# Substitutions in a minibinder against a META domain-containing protein

The target is a META domain-containing protein from Ignavibacteriota.

Target sequence: MLKYFFISVLFFNITYSQTSIDKIINESWVLTKQEFFSSLKTEDFEKREAMGYSGFVIVDTLNSNIVEIGYFFNSEGIQSMRGISNKNKSEKDSKKLYDFLYSSIKELLGKPISENEMLGSKIIQWKNKNTKIFINYNSETCMLSILK

Starting minibinder: DEEDEELREELREYIKELNEELDEAFEEKAEKLKNPDLYEKLRKEKDEFIRYMKKELEKEKDGESAKERFKEYKPQFILQVLFFYFR

A model of the two together, with the target as the first chain:
């Protein structure tokens, strides 16, 4: 039946989007910086270093959002932070990413433990096992932070 | 109580030191960015986040809770630096 095929395709798309965020949020933290670097399948990444942390940023697509995804390691080479941000700093891209991340994480983890608004900014927090998850959203930037 | 206020003052000093460290990092890299409009926007975002963080930490029931909560905010500043200021 064509009607049921359409429903299956729609459900399939929703599942793929949630799985991608679910994977990034729940991916293992055990790989060291060197092991993670050896596992990278793309050569199109940027190394970054600041304040005792170092890691890698790649450009990717997340549910039609062009994003930067970062994986960062402390001074001992242990992964401690991940980030996702809209690559193009614009109100349109920031809002598009925010709407997707908020709804996807809420579906995955339920109601956030805090949700605060300031002039032009929103900061939203969840807890997931041993990690904390934040969205920091304003008119140019939406940044998801996953902290160990 | 006196111990609680001492812990909160210690935390306020940590936030001040963090903000100064971030300002120094931004100044050091401002020359490399050669984009003063973007730099000023990022500095403004940092200042807004620090004001938000201070407000939320004052809502904590005591200084120990505030210090534990602060550990969640510091890495977020580091991520902003790693994503924006060192590109």
């Amino acid at each position: 039946m064509l009607k049921y095929f359409f429903i299956s395709v729609l459900f399939f798309n929703i599942t793929y989007s949630q799985t991608s965020i679910d994977k990034i949020i729940n991916e293992s933290w055990v790989l060291t910086k060197q092991e993670f670097f050896s596992s990278l399948k793309t050569e199109d990444f940027e190394k970054r270093e600041a304040m005792g942390y170092s890691g890698f940023v790649i450009v990717d697509t997340l549910n039609s959002n062009i994003v930067e995804i970062g994986y960062f390691f402390n001074s001992e080479g242990i992964q401690s932070m991940r980030g996702i941000s809209n690559k193009n700093k614009s109100e349109k891209d920031s809002k598009k990413l925010y709407d997707f991340l908020y709804s996807s994480i809420k579906e995955l983890l339920g109601k956030p433990i805090s949700e605060n608004e300031m002039l032009g900014s929103k900061i939203i927090q969840w807890k997931n096992k041993n990690t904390k998850i934040f969205i920091n959203y304003n008119s140019e930037t939406c940044m998801l932070s996953i902290l160990k | 109580d006196e111990e609680d206020e001492e812990l909160r003052e210690e935390l306020r000093e940590y936030i001040k030191e963090l903000n100064e460290e971030l300002d120094e990092a931004f100044e050091e890299k401002a020359e490399k960015l050669k984009n003063p409009d973007l730099y000023e926007k990022l500095r403004k975002e940092k200042d807004e986040f620090i004001r938000y963080m201070k407000k939320e930490l004052e809502k904590e029931k005591d200084g120990e809770s505030a210090k534990e909560r602060f550990k969640e905010y510091k890495p977020q500043f580091i991520l902003q630096v790693l994503f924006f200021y060192f590109r």

Every structure described here, and every gain, loss or lack of change in binding, is a computed estimate rather than a measurement.

## F86W

The binder's Phe86, in the tail after helix 3, rests on target Ala50. With F86W included, the binder is predicted to track the starting design closely. Tryptophan lies against target Arg48 instead, apparently trading one surface contact for another of similar value. The starting sequence remains the working design.

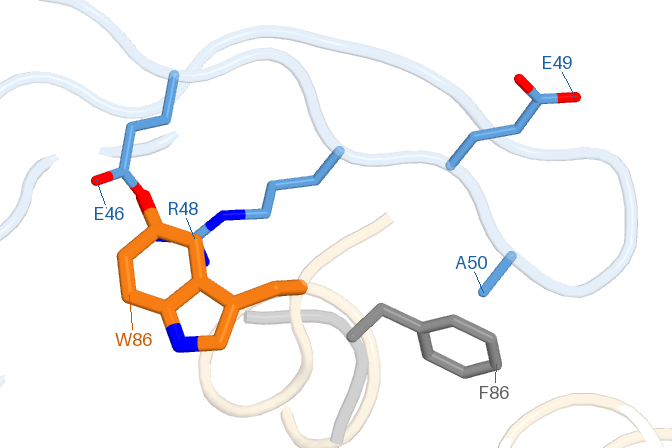
F86W beside target Glu46, Arg48, Glu49 and Ala50, with the old side chain gray, the new one orange and target residues blue. Only one of the repeated predictions is pictured each time, with dashes for its possible hydrogen bonds; some don't hold up in repeat predictions, and the text doesn't count them.

## E21V and L82W

The binder's Glu21, in helix 1, has no steady target contact. Its Leu82, in helix 3, touches target Arg48, Glu49, Ala50 and Phe72 and forms a backbone hydrogen bond to Arg48. The mutant's predicted grip loosens sharply, and no reliable pose emerges. Tryptophan may be too bulky here, but E21V could also contribute. Both are dropped.

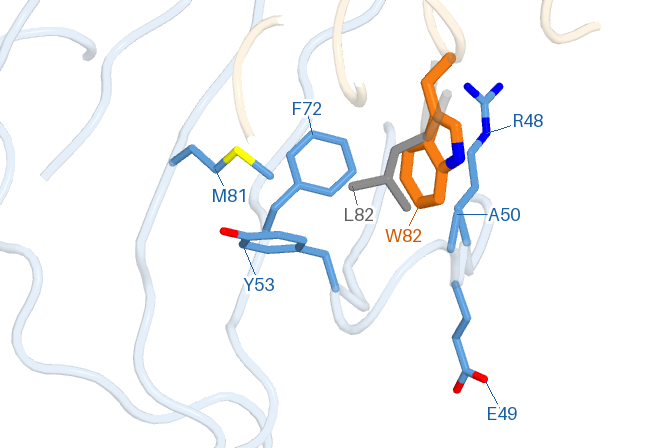
L82W with target Arg48, Glu49, Ala50, Tyr53, Phe72 and Met81.

## L18N

The binder's Leu18, in helix 1, makes no lasting contact with the target. L18N is classed as affinity-enhancing in the prediction and enters the working design. Asparagine makes no lasting contact either. Elsewhere, binder Tyr52 moves from target Ile123 to Leu119, binder Phe84 meets target Ser85, and binder Arg87 hydrogen-bonds to the backbone of target Lys87. The benefit seems indirect, and its cause is unclear.

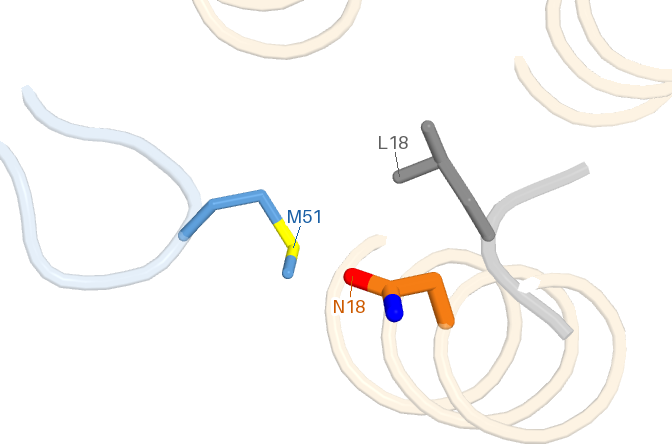
L18N with target Met51.

## L22Y

The binder's Leu22, also in helix 1, lies against target Met51. Carrying L22Y, the binder is expected to engage the target far less readily, and cannot be placed with confidence. Leucine is a good nonpolar partner for methionine, and a larger ring with a hydroxyl may not fit the same space. Leu22 stays.

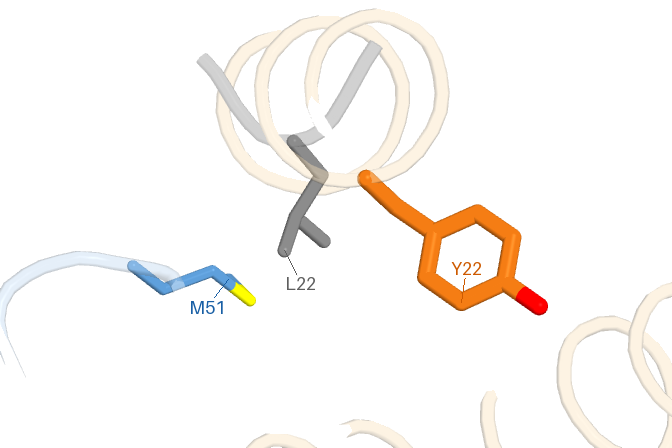
L22Y with target Met51.

## L82I and F84Y

The binder's Leu82 sits against target Arg48, Glu49, Ala50 and Phe72, while its Phe84 touches target Ser85, Lys89 and Thr141. Together, these substitutions amount to a predicted loss for binding. Tyr84 keeps the old contacts and adds a hydrogen bond to Ser85. Ile82 retains only Ala50 and Phe72, giving up the backbone bond to Arg48. Branching close to the backbone may suit position 82 poorly, though neither substitution is tested alone. Neither is kept.

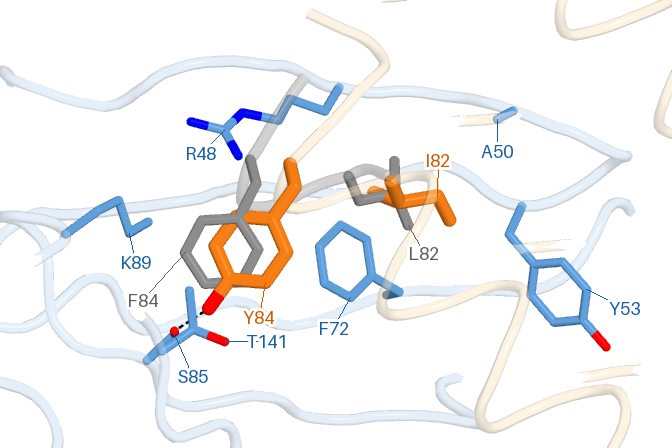
F84Y and L82I with target Arg48, Ala50, Tyr53, Phe72, Ser85, Lys89 and Thr141.

## E72D

The binder's Glu72, in helix 3, forms a salt bridge with target Lys132. With E72D, the binder is predicted to underperform the working design. Aspartate preserves the bridge and touches target Phe134, while binder Tyr52 loses target Leu119. Charge alone is evidently insufficient: the shorter side chain may constrain the approach, and aspartate is generally less favorable in helices. Glu72 is retained.

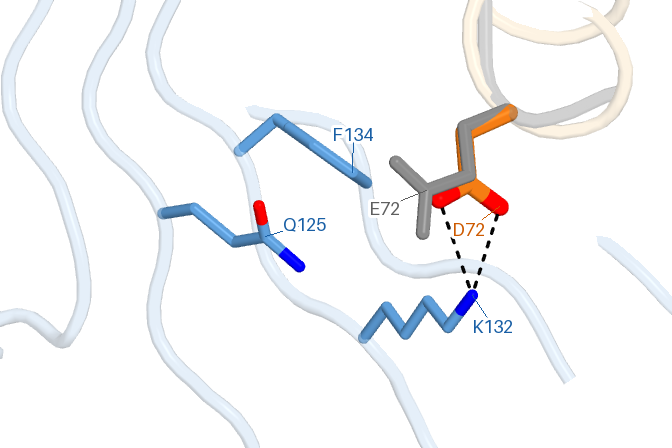
E72D with target Gln125, Lys132 and Phe134.

## F83T

The binder's Phe83, in helix 3, covers a broad target patch that includes Val57, Glu68, Gly70, Phe72, Gly83, Ser85 and Met143, and its backbone bonds to Arg48. The modelled grip of F83T is much looser, with no dependable pose. Glycines on a strand leave room for a flat ring to lie close to the backbone, and small, polar threonine probably leaves that room unfilled. The mutant is discarded.

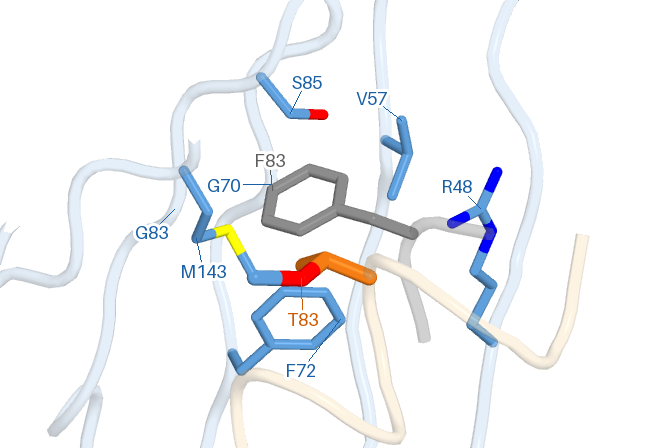
F83T with target Arg48, Val57, Gly70, Phe72, Gly83, Ser85 and Met143.

## Y85Q

The binder's Tyr85, at the end of helix 3, only grazes target Lys89. The calculation classes Y85Q as affinity-reducing. Glutamine hydrogen-bonds to target Glu68, but binder Phe84 loses target Ser85 and binder Arg87 loses its bond to target Lys87. The new bond may come at the price of disturbing its neighbors, so Tyr85 remains.

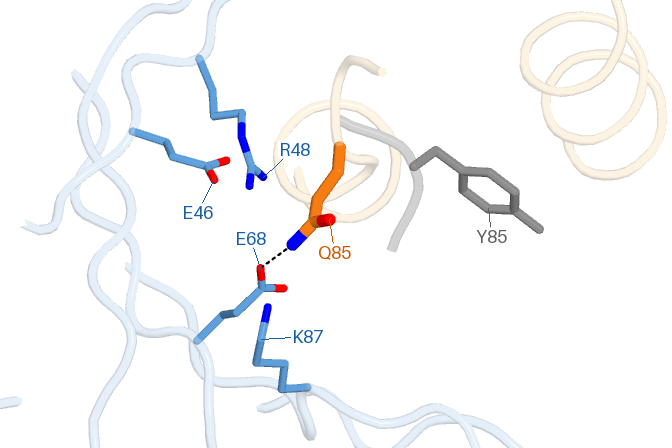
Y85Q, with the old binder laid onto the new pose, beside target Glu46, Arg48, Glu68 and Lys87.

## Y52P and I78L

The binder's Tyr52, in helix 2, touches target Met118 and Leu119, and its Ile78, in helix 3, touches target Met51 and Tyr53. With both replaced, the binder is predicted to bind less readily. Leu78 keeps the same partners, whereas Pro52 reaches only Leu119. Proline also lacks the amide hydrogen a helix needs, making it the likelier, though unproven, cause. The pair is set aside.

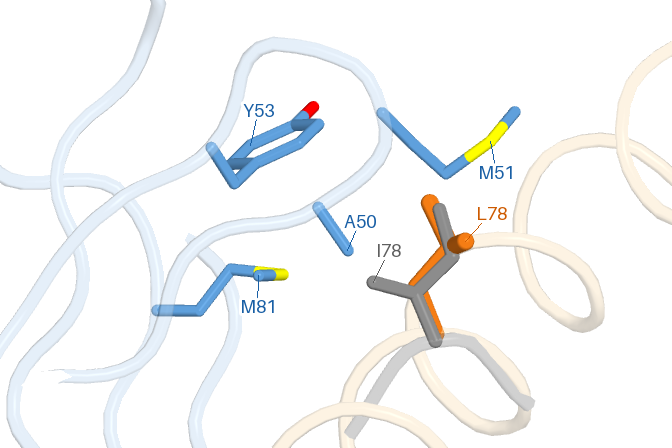
I78L with target Ala50, Met51, Tyr53 and Met81.

## E72D and F83M

The binder's Glu72 pairs with target Lys132, and its Phe83 spans the patch around target Gly70 and Gly83. The combination is a computed loss for binding. Asp72 keeps the salt bridge. Met83 holds the backbone bond to Arg48 and part of the patch, adding target Ile84 but losing Val57, Ile69, Gly70 and Ser85. A flexible chain may imitate the ring incompletely, but E72D is unfavorable by itself, so methionine's share is uncertain. Neither is adopted.

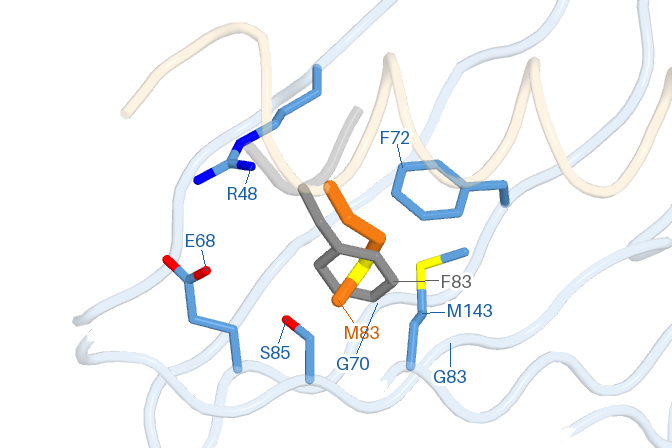
F83M with target Arg48, Glu68, Gly70, Phe72, Gly83, Ser85 and Met143.

## L82F

The binder's Leu82 contacts target Arg48, Glu49, Ala50 and Phe72. With L82F, the binder is predicted to outbind the working design, and the substitution is carried forward. The ring settles on target Ala50 and Met51, without leucine's other contacts. Binder Gln76 and Gln80 gain hydrogen bonds to target Asn136 and Thr141 respectively, and binder Lys41 pairs with target Glu140, although Phe83 loses part of its patch. An aromatic ring suits methionine, and the gain may also reflect a reseating of helix 3.

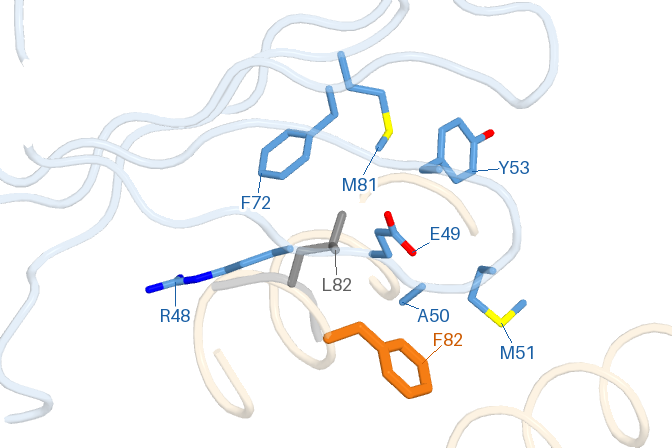
L82F with target Arg48, Glu49, Ala50, Met51, Tyr53, Phe72 and Met81.

## E48F

The binder's Glu48, in helix 2, just brushes target Leu119. The predicted grip of E48F loosens greatly, and its placement becomes uncertain. A ring beside leucine is chemically plausible, and the slight original contact does not explain so large an effect. Glu48 is kept.

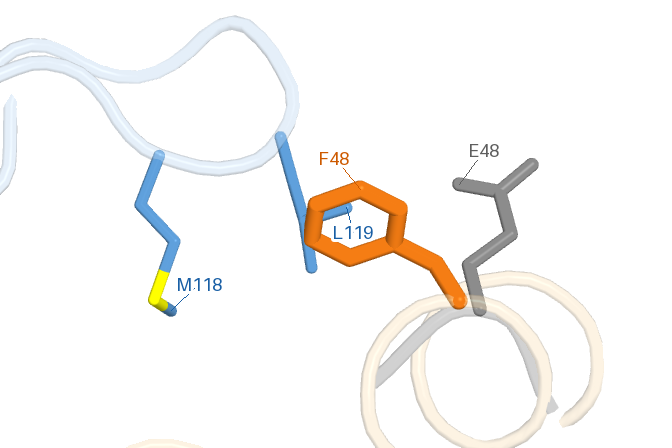
E48F, with the mutant laid onto the earlier design's pose, beside target Met118 and Leu119.

## E72Y

The binder's Glu72 bridges to target Lys132 and lies against Phe134. E72Y is classed as strongly affinity-reducing in the model. Tyrosine touches target Lys132, Phe134 and Leu147, but the salt bridge disappears, the pose shifts, and binder Gln80 loses its bond to target Thr141. Taken with E72D, this suggests that the site needs both the charge and the length of glutamate, which stays.

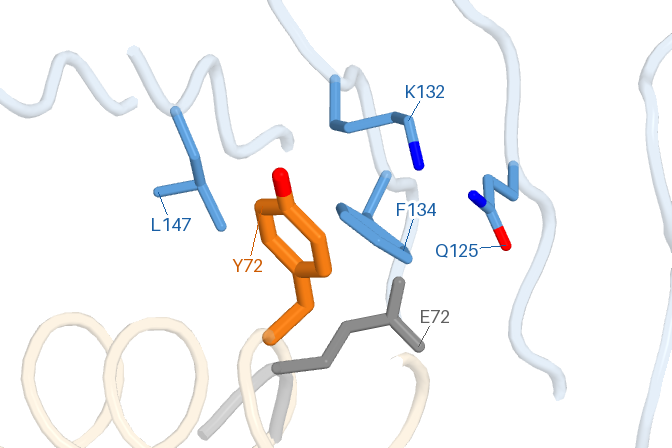
E72Y with target Gln125, Lys132, Phe134 and Leu147.

## Q80Y and F84N

The binder's Gln80, in helix 3, hydrogen-bonds to target Thr141 and touches Met143. One turn along, its Phe84 now contacts target Glu68, Phe72, Gly83, Ser85 and Met143, with a backbone bond to Lys89. Bearing both substitutions, the binder is expected to bind more readily, and both join the working design.

Tyr80 lies on Thr141 and Met143, while Asn84 takes over the hydrogen bond to Thr141. Binder Phe26 and Val81 reach target Met51, and the backbone bond to target Arg48 passes from binder Phe83 to Phe82. Exchanging the aromatic and polar roles may fit this surface better, but the credit belongs to the pair.

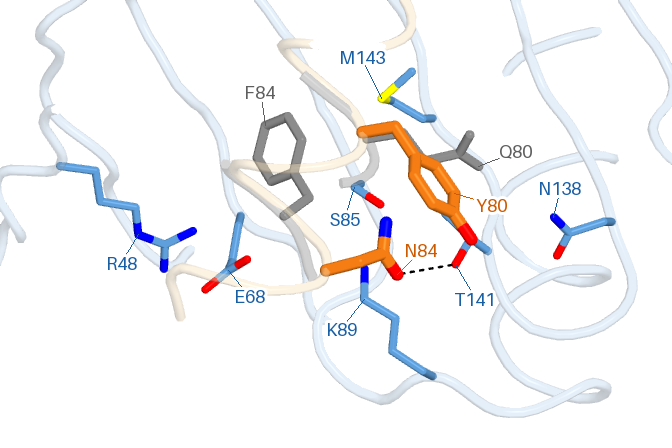
F84N and Q80Y with target Arg48, Glu68, Ser85, Lys89, Asn138, Thr141 and Met143.

## L22G and F82Y

The binder's Leu22 touches target Met51, and its Phe82 now nestles among target Arg48 to Met51, Tyr53 and Phe72. The two substitutions make for a large predicted loss. Gly22 has no steady contact, and binder Phe86 also loses Met51. Tyr82 adds hydrogen bonds to the backbone of target Ala50 and Tyr53. Glycine may loosen helix 1 and uncover Met51, or the hydroxyl may be costly to bury; this mutant cannot distinguish the two. Both are rejected.

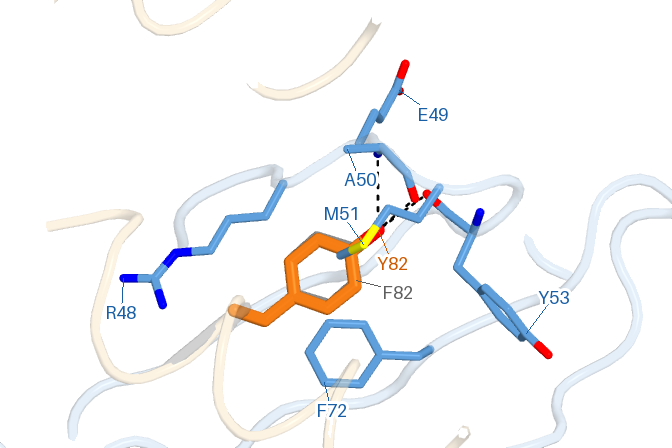
F82Y with target Arg48, Glu49, Ala50, Met51, Tyr53 and Phe72.

## L79F and F83I

The binder's Leu79, in helix 3, fits against target Phe72, Met81, Met143 and Ser145, while its Phe83 covers target Glu68, Gly70, Gly83, Ser85 and Met143. With these substitutions, the binder is predicted to fall far behind the working design, and no convincing pose is found. A ring at 79 may crowd its site, and branched isoleucine may cover the glycines poorly. Either could be responsible, and neither is retained.

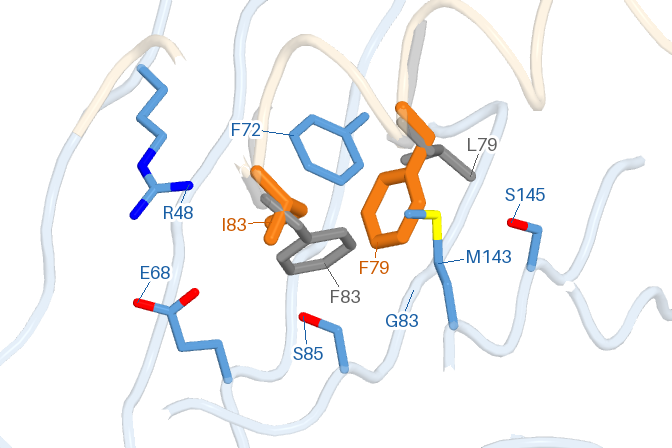
L79F and F83I with target Arg48, Glu68, Phe72, Gly83, Ser85, Met143 and Ser145.

## N35S

The binder's Asn35 lies in a loop without steady target contact. The computed grip of N35S neither tightens nor loosens appreciably. Serine likewise stays clear of the target, and exchanging small polar residues there probably matters little. The working design is unchanged.

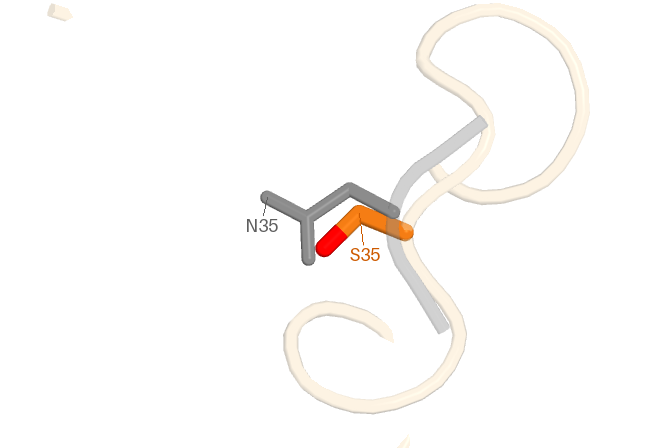
N35S, with no target residue close enough to be drawn.

## The resulting design

The best design carries L18N, Q80Y, L82F and F84N. It is predicted to bind far better than the starting sequence, with a confidently modelled interface.

Final sequence: DEEDEELREELREYIKENNEELDEAFEEKAEKLKNPDLYEKLRKEKDEFIRYMKKELEKEKDGESAKERFKEYKPQFILYVFFNYFR

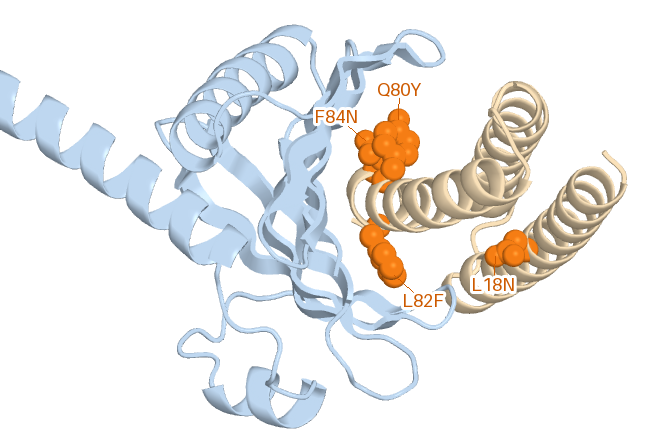
The whole final complex, with the target pale blue, the binder pale orange and the side chains that differ from the start as orange spheres.

## What the target asks of a binder

The predictions favor a largely nonpolar face on binder helix 3, laid across the target's strands. Leu79 sits on target Phe72 and Met81, Phe82 lies beside target Ala50 and Met51, and Phe83 supplies a flat ring over target Gly70 and Gly83. Aromatic Tyr80 and polar Asn84 are favored as a pair near target Thr141 and Met143. Binder position 72 does best with glutamate facing target Lys132.

Around this core, binder Leu22, Phe26, Ile78 and Val81 gather on target Met51, and binder Tyr52 covers target Met118 and Leu119. Asparagine is preferred to leucine at binder position 18 despite making no steady contact, while positions 35 and 86 tolerate the conservative changes tried.

The predictions argue against threonine at binder position 83, aspartate or tyrosine at 72, glutamine at 85, and the rings tried at 22 and 48. Glycine at 22, proline at 52, phenylalanine at 79, tryptophan, isoleucine or tyrosine at 82, and methionine or isoleucine at 83 are suspect, but appear only in double mutants. Added hydrogen bonds do not ensure better predicted binding, and appear to count for less than preserving the fit of the surrounding side chains.